The binder, a nanobody, covers a patch of archaeal 30S ribosomal protein S15 where two short loops and their neighboring helices mix charged side chains with exposed hydrophobic ones. All structures and effects described here are computed, not measured.

Target sequence: MARRKFKRRGGPGRSRPRTQTPRTAMLNLHRLGSFKYDLREILNASPMDKDTIPTVVANIIAKASRVSINDTKEYIRDIHKQGVIDKIAADDSCTLLDRYSKWR

Starting binder: QVQLVESGGGLVQPGGSLRLSCAASGRNINEYTLNWVRQPPGKGLEWVSGIFRDGRSETYADSVEGRFTIIRDNDKKMVYLQMTSLKTEDTAVYYCARTYPSGSQQDYEGQGTQVTVSS

Computed backbone of the complex, before any changes:
Amino acid sequence: MARRKFKRRGGPGRSRPRTQTPRTAMLNLHRLGSFKYDLREILNASPMDKDTIPTVVANIIAKASRVSINDTKEYIRDIHKQGVIDKIAADDSCTLLDRYSKWR
Amino acid sequence: QVQLVESGGGLVQPGGSLRLSCAASGRNINEYTLNWVRQPPGKGLEWVSGIFRDGRSETYADSVEGRFTIIRDNDKKMVYLQMTSLKTEDTAVYYCARTYPSGSQQDYEGQGTQVTVSS
Repeated sequence: MARRKFKRRGGPGRSRPRTQTPRTAMLNLHRLGSFKYDLREILNASPMDKDTIPTVVANIIAKASRVSINDTKEYIRDIHKQGVIDKIAADDSCTLLDRYSKWR
Repeated sequence: QVQLVESGGGLVQPGGSLRLSCAASGRNINEYTLNWVRQPPGKGLEWVSGIFRDGRSETYADSVEGRFTIIRDNDKKMVYLQMTSLKTEDTAVYYCARTYPSGSQQDYEGQGTQVTVSS
């Protein structure tokens, strides 16, 4: 496991100092219901195929709540480059993620 | 049931141009995102370009952006791929397909159309 850069004790060589876990932006779960509603509104107004929307909503919520906002934005960019979501809806979804995020 | 029939492939020199056609049929075909994917010799499928049901939202793989144009005519139920500045790396069988959720590979059906770019 790679905590190699910040060891402050021990002899010469590679040890990373003790550090706090870096802060990561995550979906604010107190606002999950409002986020889900607003996300569905963005995607339903887009030219996305209607049968893909439930899966995309589920994946965005799962990543934003369990991994990070940044990883969720990467997912959105990836499915844009696969022809799943158009650019406007992708950008609006990323903006929505920032609006509903909180730091951990 | 959705049916997609590709045509327009051929042999072309590097730097040349070619226009592929896809005749689409089936219930609600105009409501689906339609894509071009390709399979280079000895390689897996590669997504090339997509066009959404509004006929104006287009996406392209980085390797073809600026050289290929996807076009959709919902009245004729046709999708085209206008290819220019062709490279040997563009040699592949090209397929027309609808989009599936989460990048799943499911309905690359059709016979495809062979594009060969060779000196």

Numbering is sequential along each chain, not by an antibody scheme. At the start, binder F52 lies across both target loops, binder W47 rests against target K81, Q82 and G83, and binder D62 and R98 form salt bridges with target K81 and D51, respectively. This design is the current lead until a variant outranks it.

The first round makes S57T, at a binder serine that grazes target P47 and D86. Predicted affinity is about the same, so the serine stays. Threonine sits more firmly on P47, but binder F52 loses contact with target G83 and binder D54 with P47, so the changes may cancel.

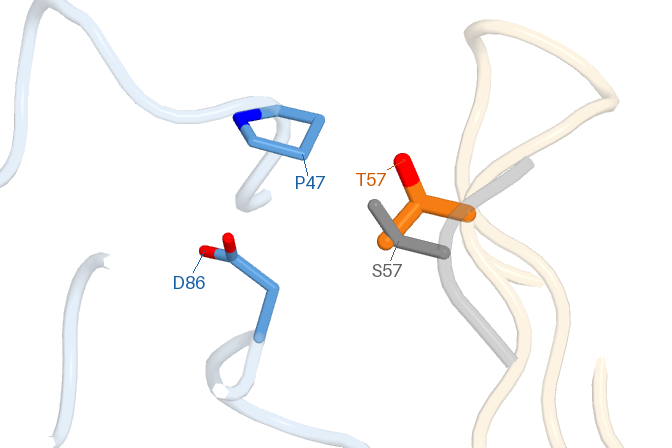
S57T beside target P47 and D86, with the old side chain gray, the new one orange and target residues blue. Only one of the repeated predictions is pictured each time, with dashes for its possible hydrogen bonds; a bond that most other predictions lack is treated as absent in the text.

Next comes E58T+Y100L. Binder E58 has no lasting contact with the target, and Y100 only brushes target T52. The pair is predicted to boost binding, and both edits enter the current lead. T58 still makes no steady contact and L100 remains at the fringe of T52, so the contacts do not explain the gain, and neither edit can be credited alone.

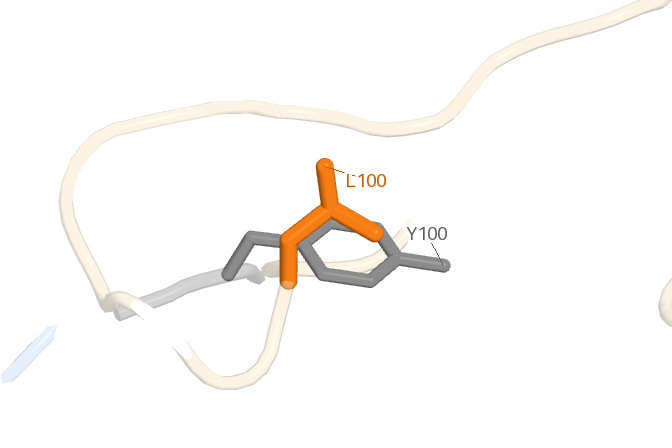
Y100L, with no target residue near enough to draw.

R53G removes a binder arginine that hydrogen-bonds to the backbone of target S46, P47 and M48 and leans on P47, close to the like charge of target K50. Predicted affinity hardly changes, and R53 is retained. Glycine gives up these contacts and the binder shifts, its S57 replacing D54 against P47. Relief of charge repulsion may offset the lost bonds.

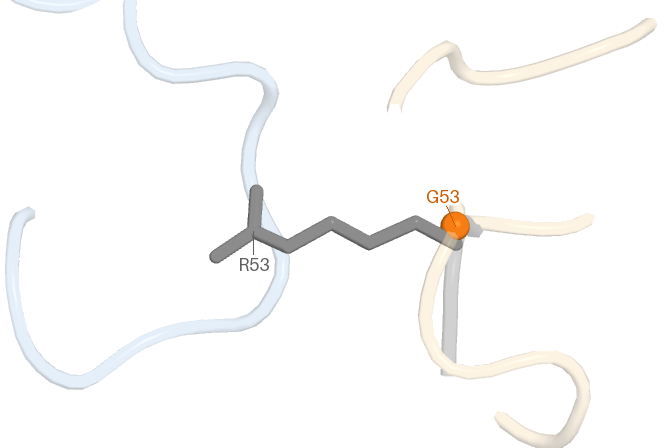
R53G, with the old binder laid onto the new pose and no target residue within drawing range.

S57G strips the side chain from the binder serine at the edge of target P47 and D86. Predicted affinity decreases sharply, and the edit is dropped. The pose shifts, and glycine has no steady hold on the target. Such light contacts seem too little to account for the loss, so added backbone flexibility may contribute.

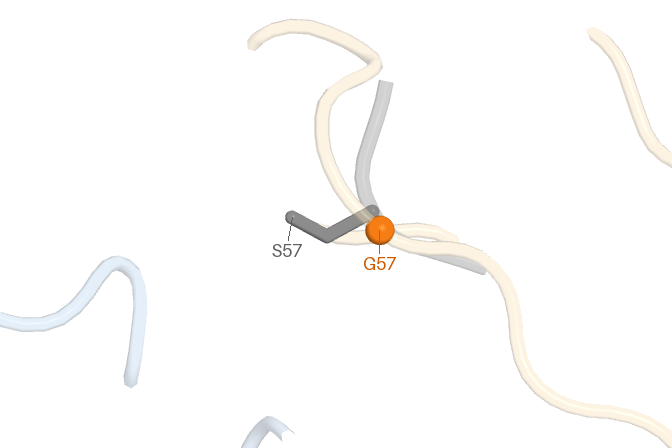
S57G, with the old binder superposed on the new pose and no target residue close enough to show.

S57N gives the same lightly touching position an amide. This is expected to reduce affinity, so serine stays again. Asparagine presses on target P47 and D86, but the binder moves and its D54 leaves P47. Together, the three substitutions suggest that a small hydroxyl side chain suits this position.

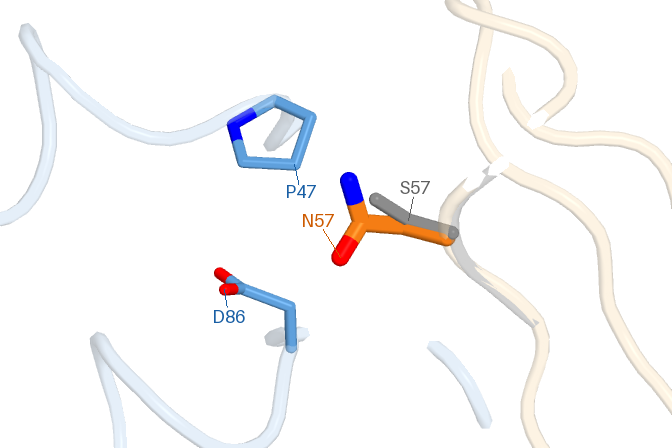
S57N near target P47 and D86, with the old binder laid onto the new pose.

D54N neutralizes a binder aspartate that rests on target P47. Predicted affinity is lower, and the current lead stands. Asparagine keeps the P47 contact, yet the salt bridge from binder R98 to target D51 disappears, so the cost may arise indirectly.

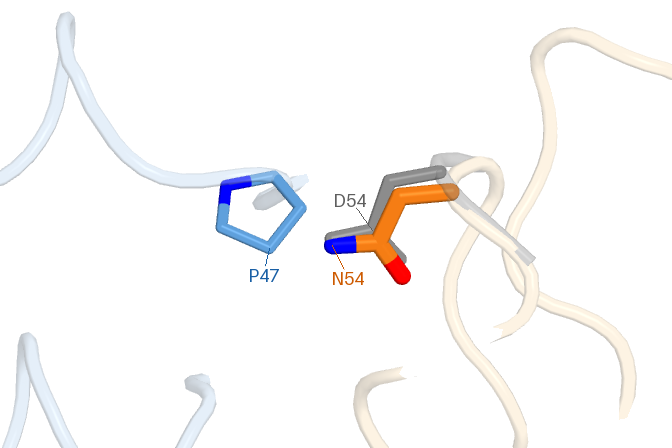
D54N next to target P47.

T33H alters a binder threonine that holds target D49 with two hydrogen bonds, one from its own backbone. The edit is predicted to diminish binding greatly and is set aside. The variant cannot be placed reliably on the target. A plausible reason is that the histidine ring is too bulky for the space by the two loops.

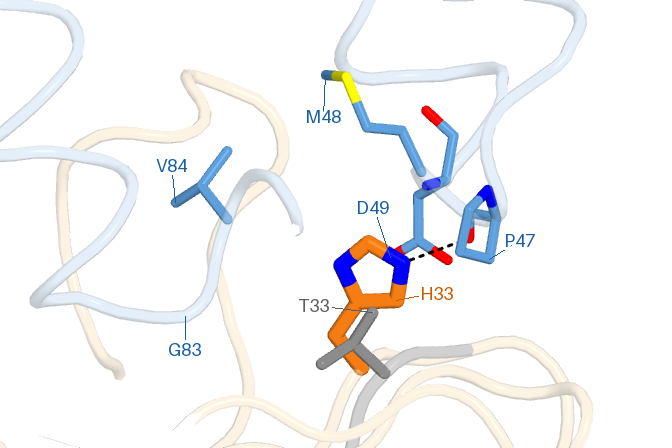
T33H among target P47, M48, D49, G83 and V84.

Q106Y puts an aromatic ring where a binder glutamine just reaches target Q82. Predicted affinity increases, and the edit is carried forward. Tyrosine hydrogen-bonds to the backbone of Q82, lies against target F6 and forms a backbone-to-backbone hydrogen bond with it. Its broad ring and polar tip probably help extend the interface.

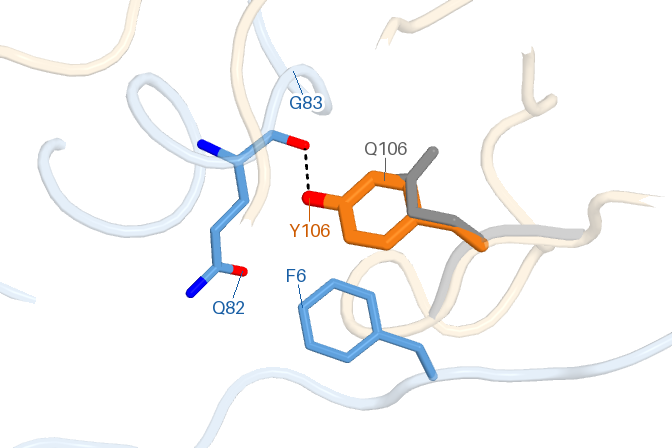
Q106Y with target F6, Q82 and G83, the old binder laid onto the new pose.

The following round makes R53S+T99E. Binder R53 here bonds to the backbone of target S46 and P47, while T99 skims target D49 and G83. Predicted affinity is far lower, and neither edit is kept. No dependable pose emerges. Since glycine was tolerated at 53, suspicion falls on placing glutamate near the acidic D49, though that edit is not tested alone.

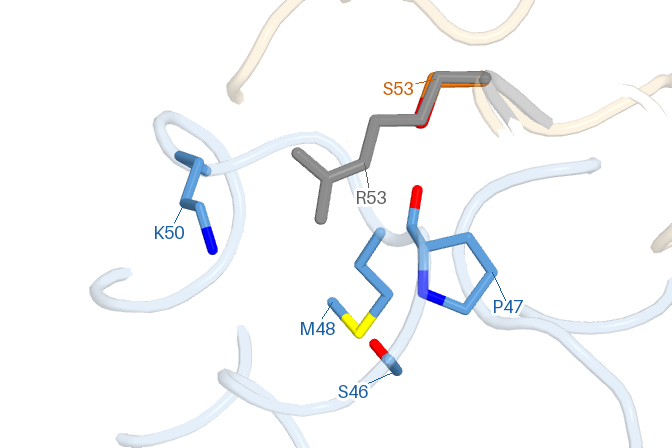
R53S with target S46, P47, M48 and K50, the variant laid onto the earlier design's pose.

Q105G removes a binder side chain in marginal contact with target F6 and K7. It is expected to enhance affinity and joins the current lead. Glycine makes no stable contact, leaving the gain without a direct explanation; it may let the binder loop settle more comfortably.

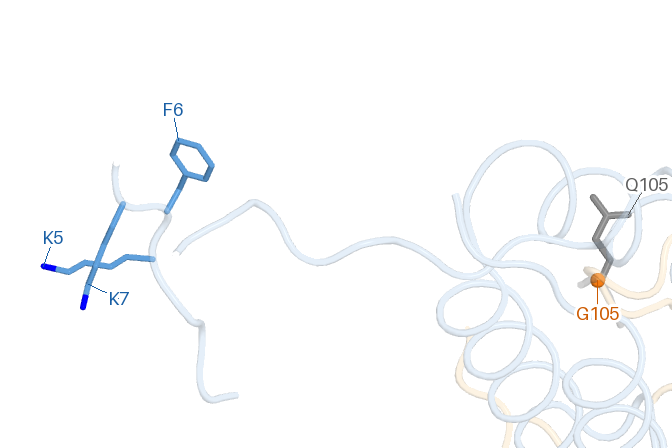
Q105G alongside target K5, F6 and K7.

G103I adds a branched hydrophobic side chain where a binder glycine scarcely meets target T52, Q82 and V84. Predicted affinity is higher, and the edit is adopted. Isoleucine nestles against target T52, T55 and V84, and binder R53 regains its hydrogen bond to the backbone of target M48. The methyl groups of those threonines and the valine likely offer a nonpolar surface that glycine left uncovered.

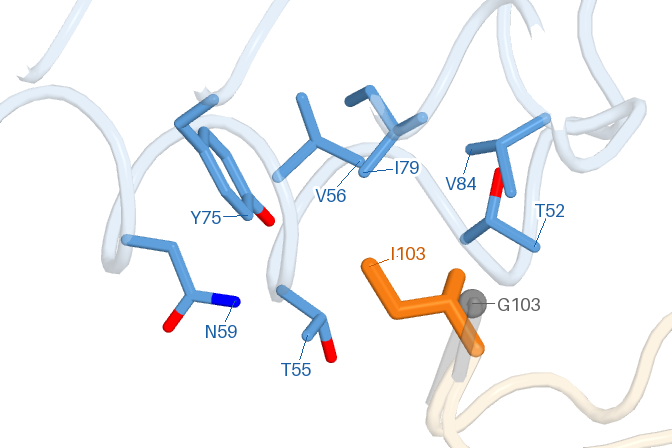
G103I amid target T52, T55, V56, N59, Y75, I79 and V84.

T33E replaces the binder threonine bonded to target D49 with an acid. Predicted affinity decreases steeply, so threonine remains. The binder's placement becomes uncertain. Glutamate is longer and shares the charge of D49, so both crowding and repulsion could be at work.

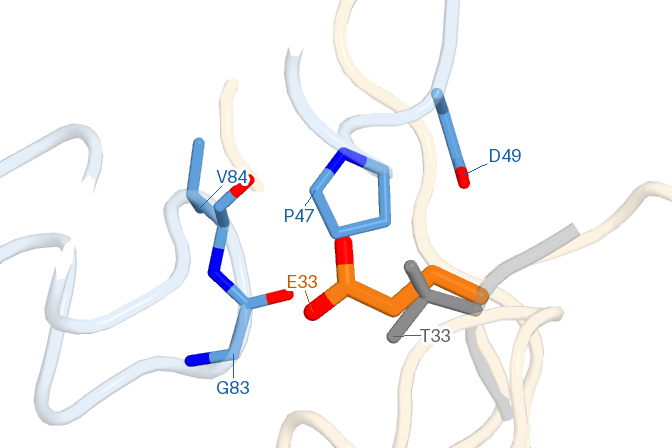
T33E with target P47, D49, G83 and V84, the variant laid onto the earlier design's pose.

E31D shortens a binder acid that lightly touches target D49. Predicted affinity is essentially unchanged, and E31 stays. Aspartate is just as peripheral, which may explain the indifference. Contacts gained elsewhere, from binder Y106 to target F6 and binder E109 to target M1, bring no clear benefit.

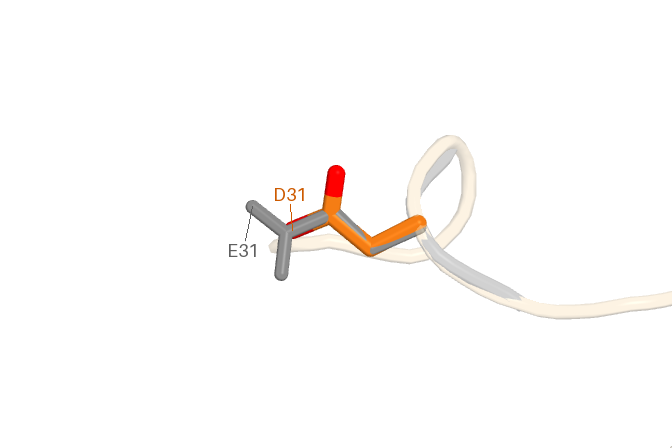
E31D, with the old binder laid onto the new pose and no target residue near enough to appear.

T33N offers target D49 a neutral amide in place of its hydrogen-bonding threonine partner. The edit is expected to reduce affinity severely and is discarded. Asparagine keeps the backbone bond to D49 and adds a bond to the backbone of target P47, but the second D49 bond is gone. Binder F52 also loses target G83, and binder T59 its bond to the backbone of target H80. Polarity alone apparently cannot replace threonine's geometry.

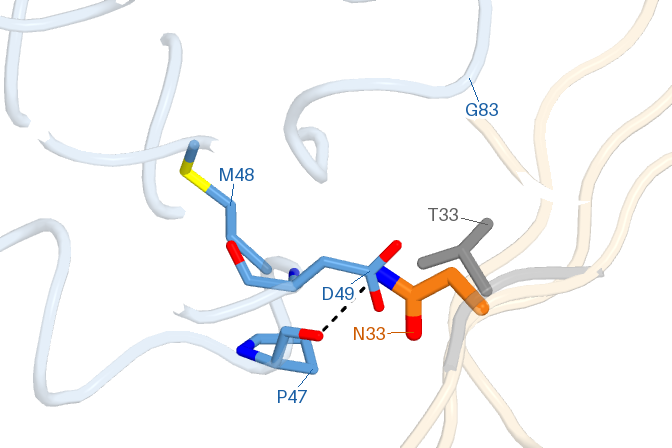
T33N beside target P47, M48, D49 and G83.

F52A+S57N changes the binder ring spanning target P47, M48, G83, V84, I85 and D86, along with the serine bordering P47 and D86. Predicted affinity is much lower, and the current lead holds. Alanine only grazes P47, while asparagine rests on D86. Binder T59 and P101 find new contacts, but W47, R53 and T59 each lose one. Losing the ring is probably costly, although S57N was already unfavorable alone and their shares cannot be separated.

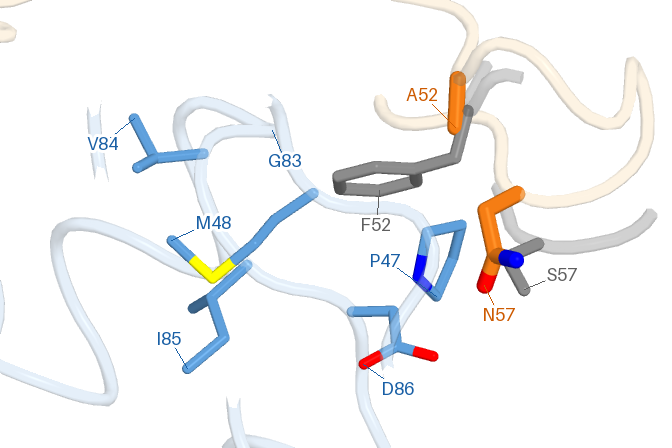
F52A+S57N with target P47, M48, G83, V84, I85 and D86.

T33Q+S57N puts amides in place of the binder threonine bonded to target D49 and the serine near target P47 and D86. The combination is predicted to diminish binding heavily and is not kept. Glutamine retains the backbone bond to D49 and reaches the backbone of target G83, but lacks the second D49 bond; asparagine lies on D86. Binder D54, T59 and Y60 lose contacts with target P47, H80 and K81, respectively. Either edit could contribute, given the earlier losses at both positions.

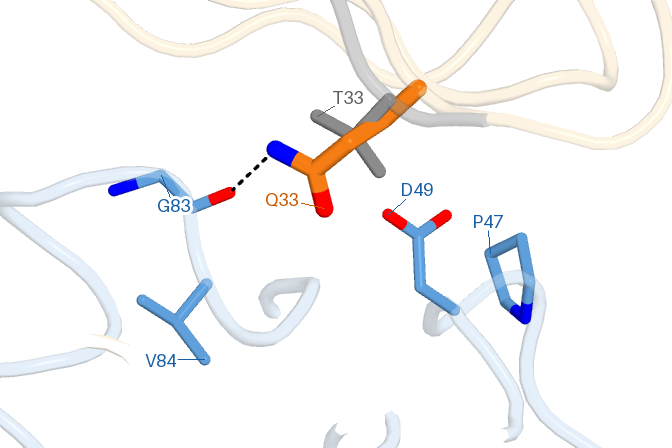
T33Q near target P47, D49, G83 and V84.

The best design of the series carries E58T+Y100L+G103I+Q105G+Q106Y. Its predicted affinity is far higher than that of the start, and its interface is modelled with confidence.

Final binder: QVQLVESGGGLVQPGGSLRLSCAASGRNINEYTLNWVRQPPGKGLEWVSGIFRDGRSTTYADSVEGRFTIIRDNDKKMVYLQMTSLKTEDTAVYYCARTLPSISGYDYEGQGTQVTVSS

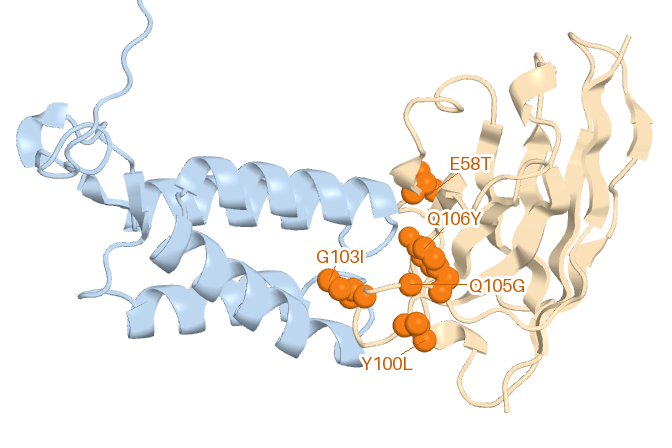
The whole final complex, with the target pale blue, the binder pale orange and side chains that differ from the start as orange spheres.

Against this target, the predictions favor threonine at binder position 33, doubly hydrogen-bonded to target D49, and probably a large aromatic at 52 to span the two loops. They reward a branched hydrophobic residue at 103 against target T52, T55 and V84, and tyrosine at 106 reaching the backbone of target Q82. Around these, the best model has binder W47 against target K81 to G83, binder acids D62 and E65 paired with target K81, and binder R98 paired with target D51, though no round edits these positions.

The predictions also prefer aspartate to asparagine at binder position 54, serine or threonine at 57, glycine at 105, and T58 with L100 as a pair, while 31 tolerates aspartate and 53 glycine. They argue against larger or acidic side chains at 33, glycine or asparagine at 57 and, less certainly, removing the ring at 52 or placing an acid at 99 near target D49.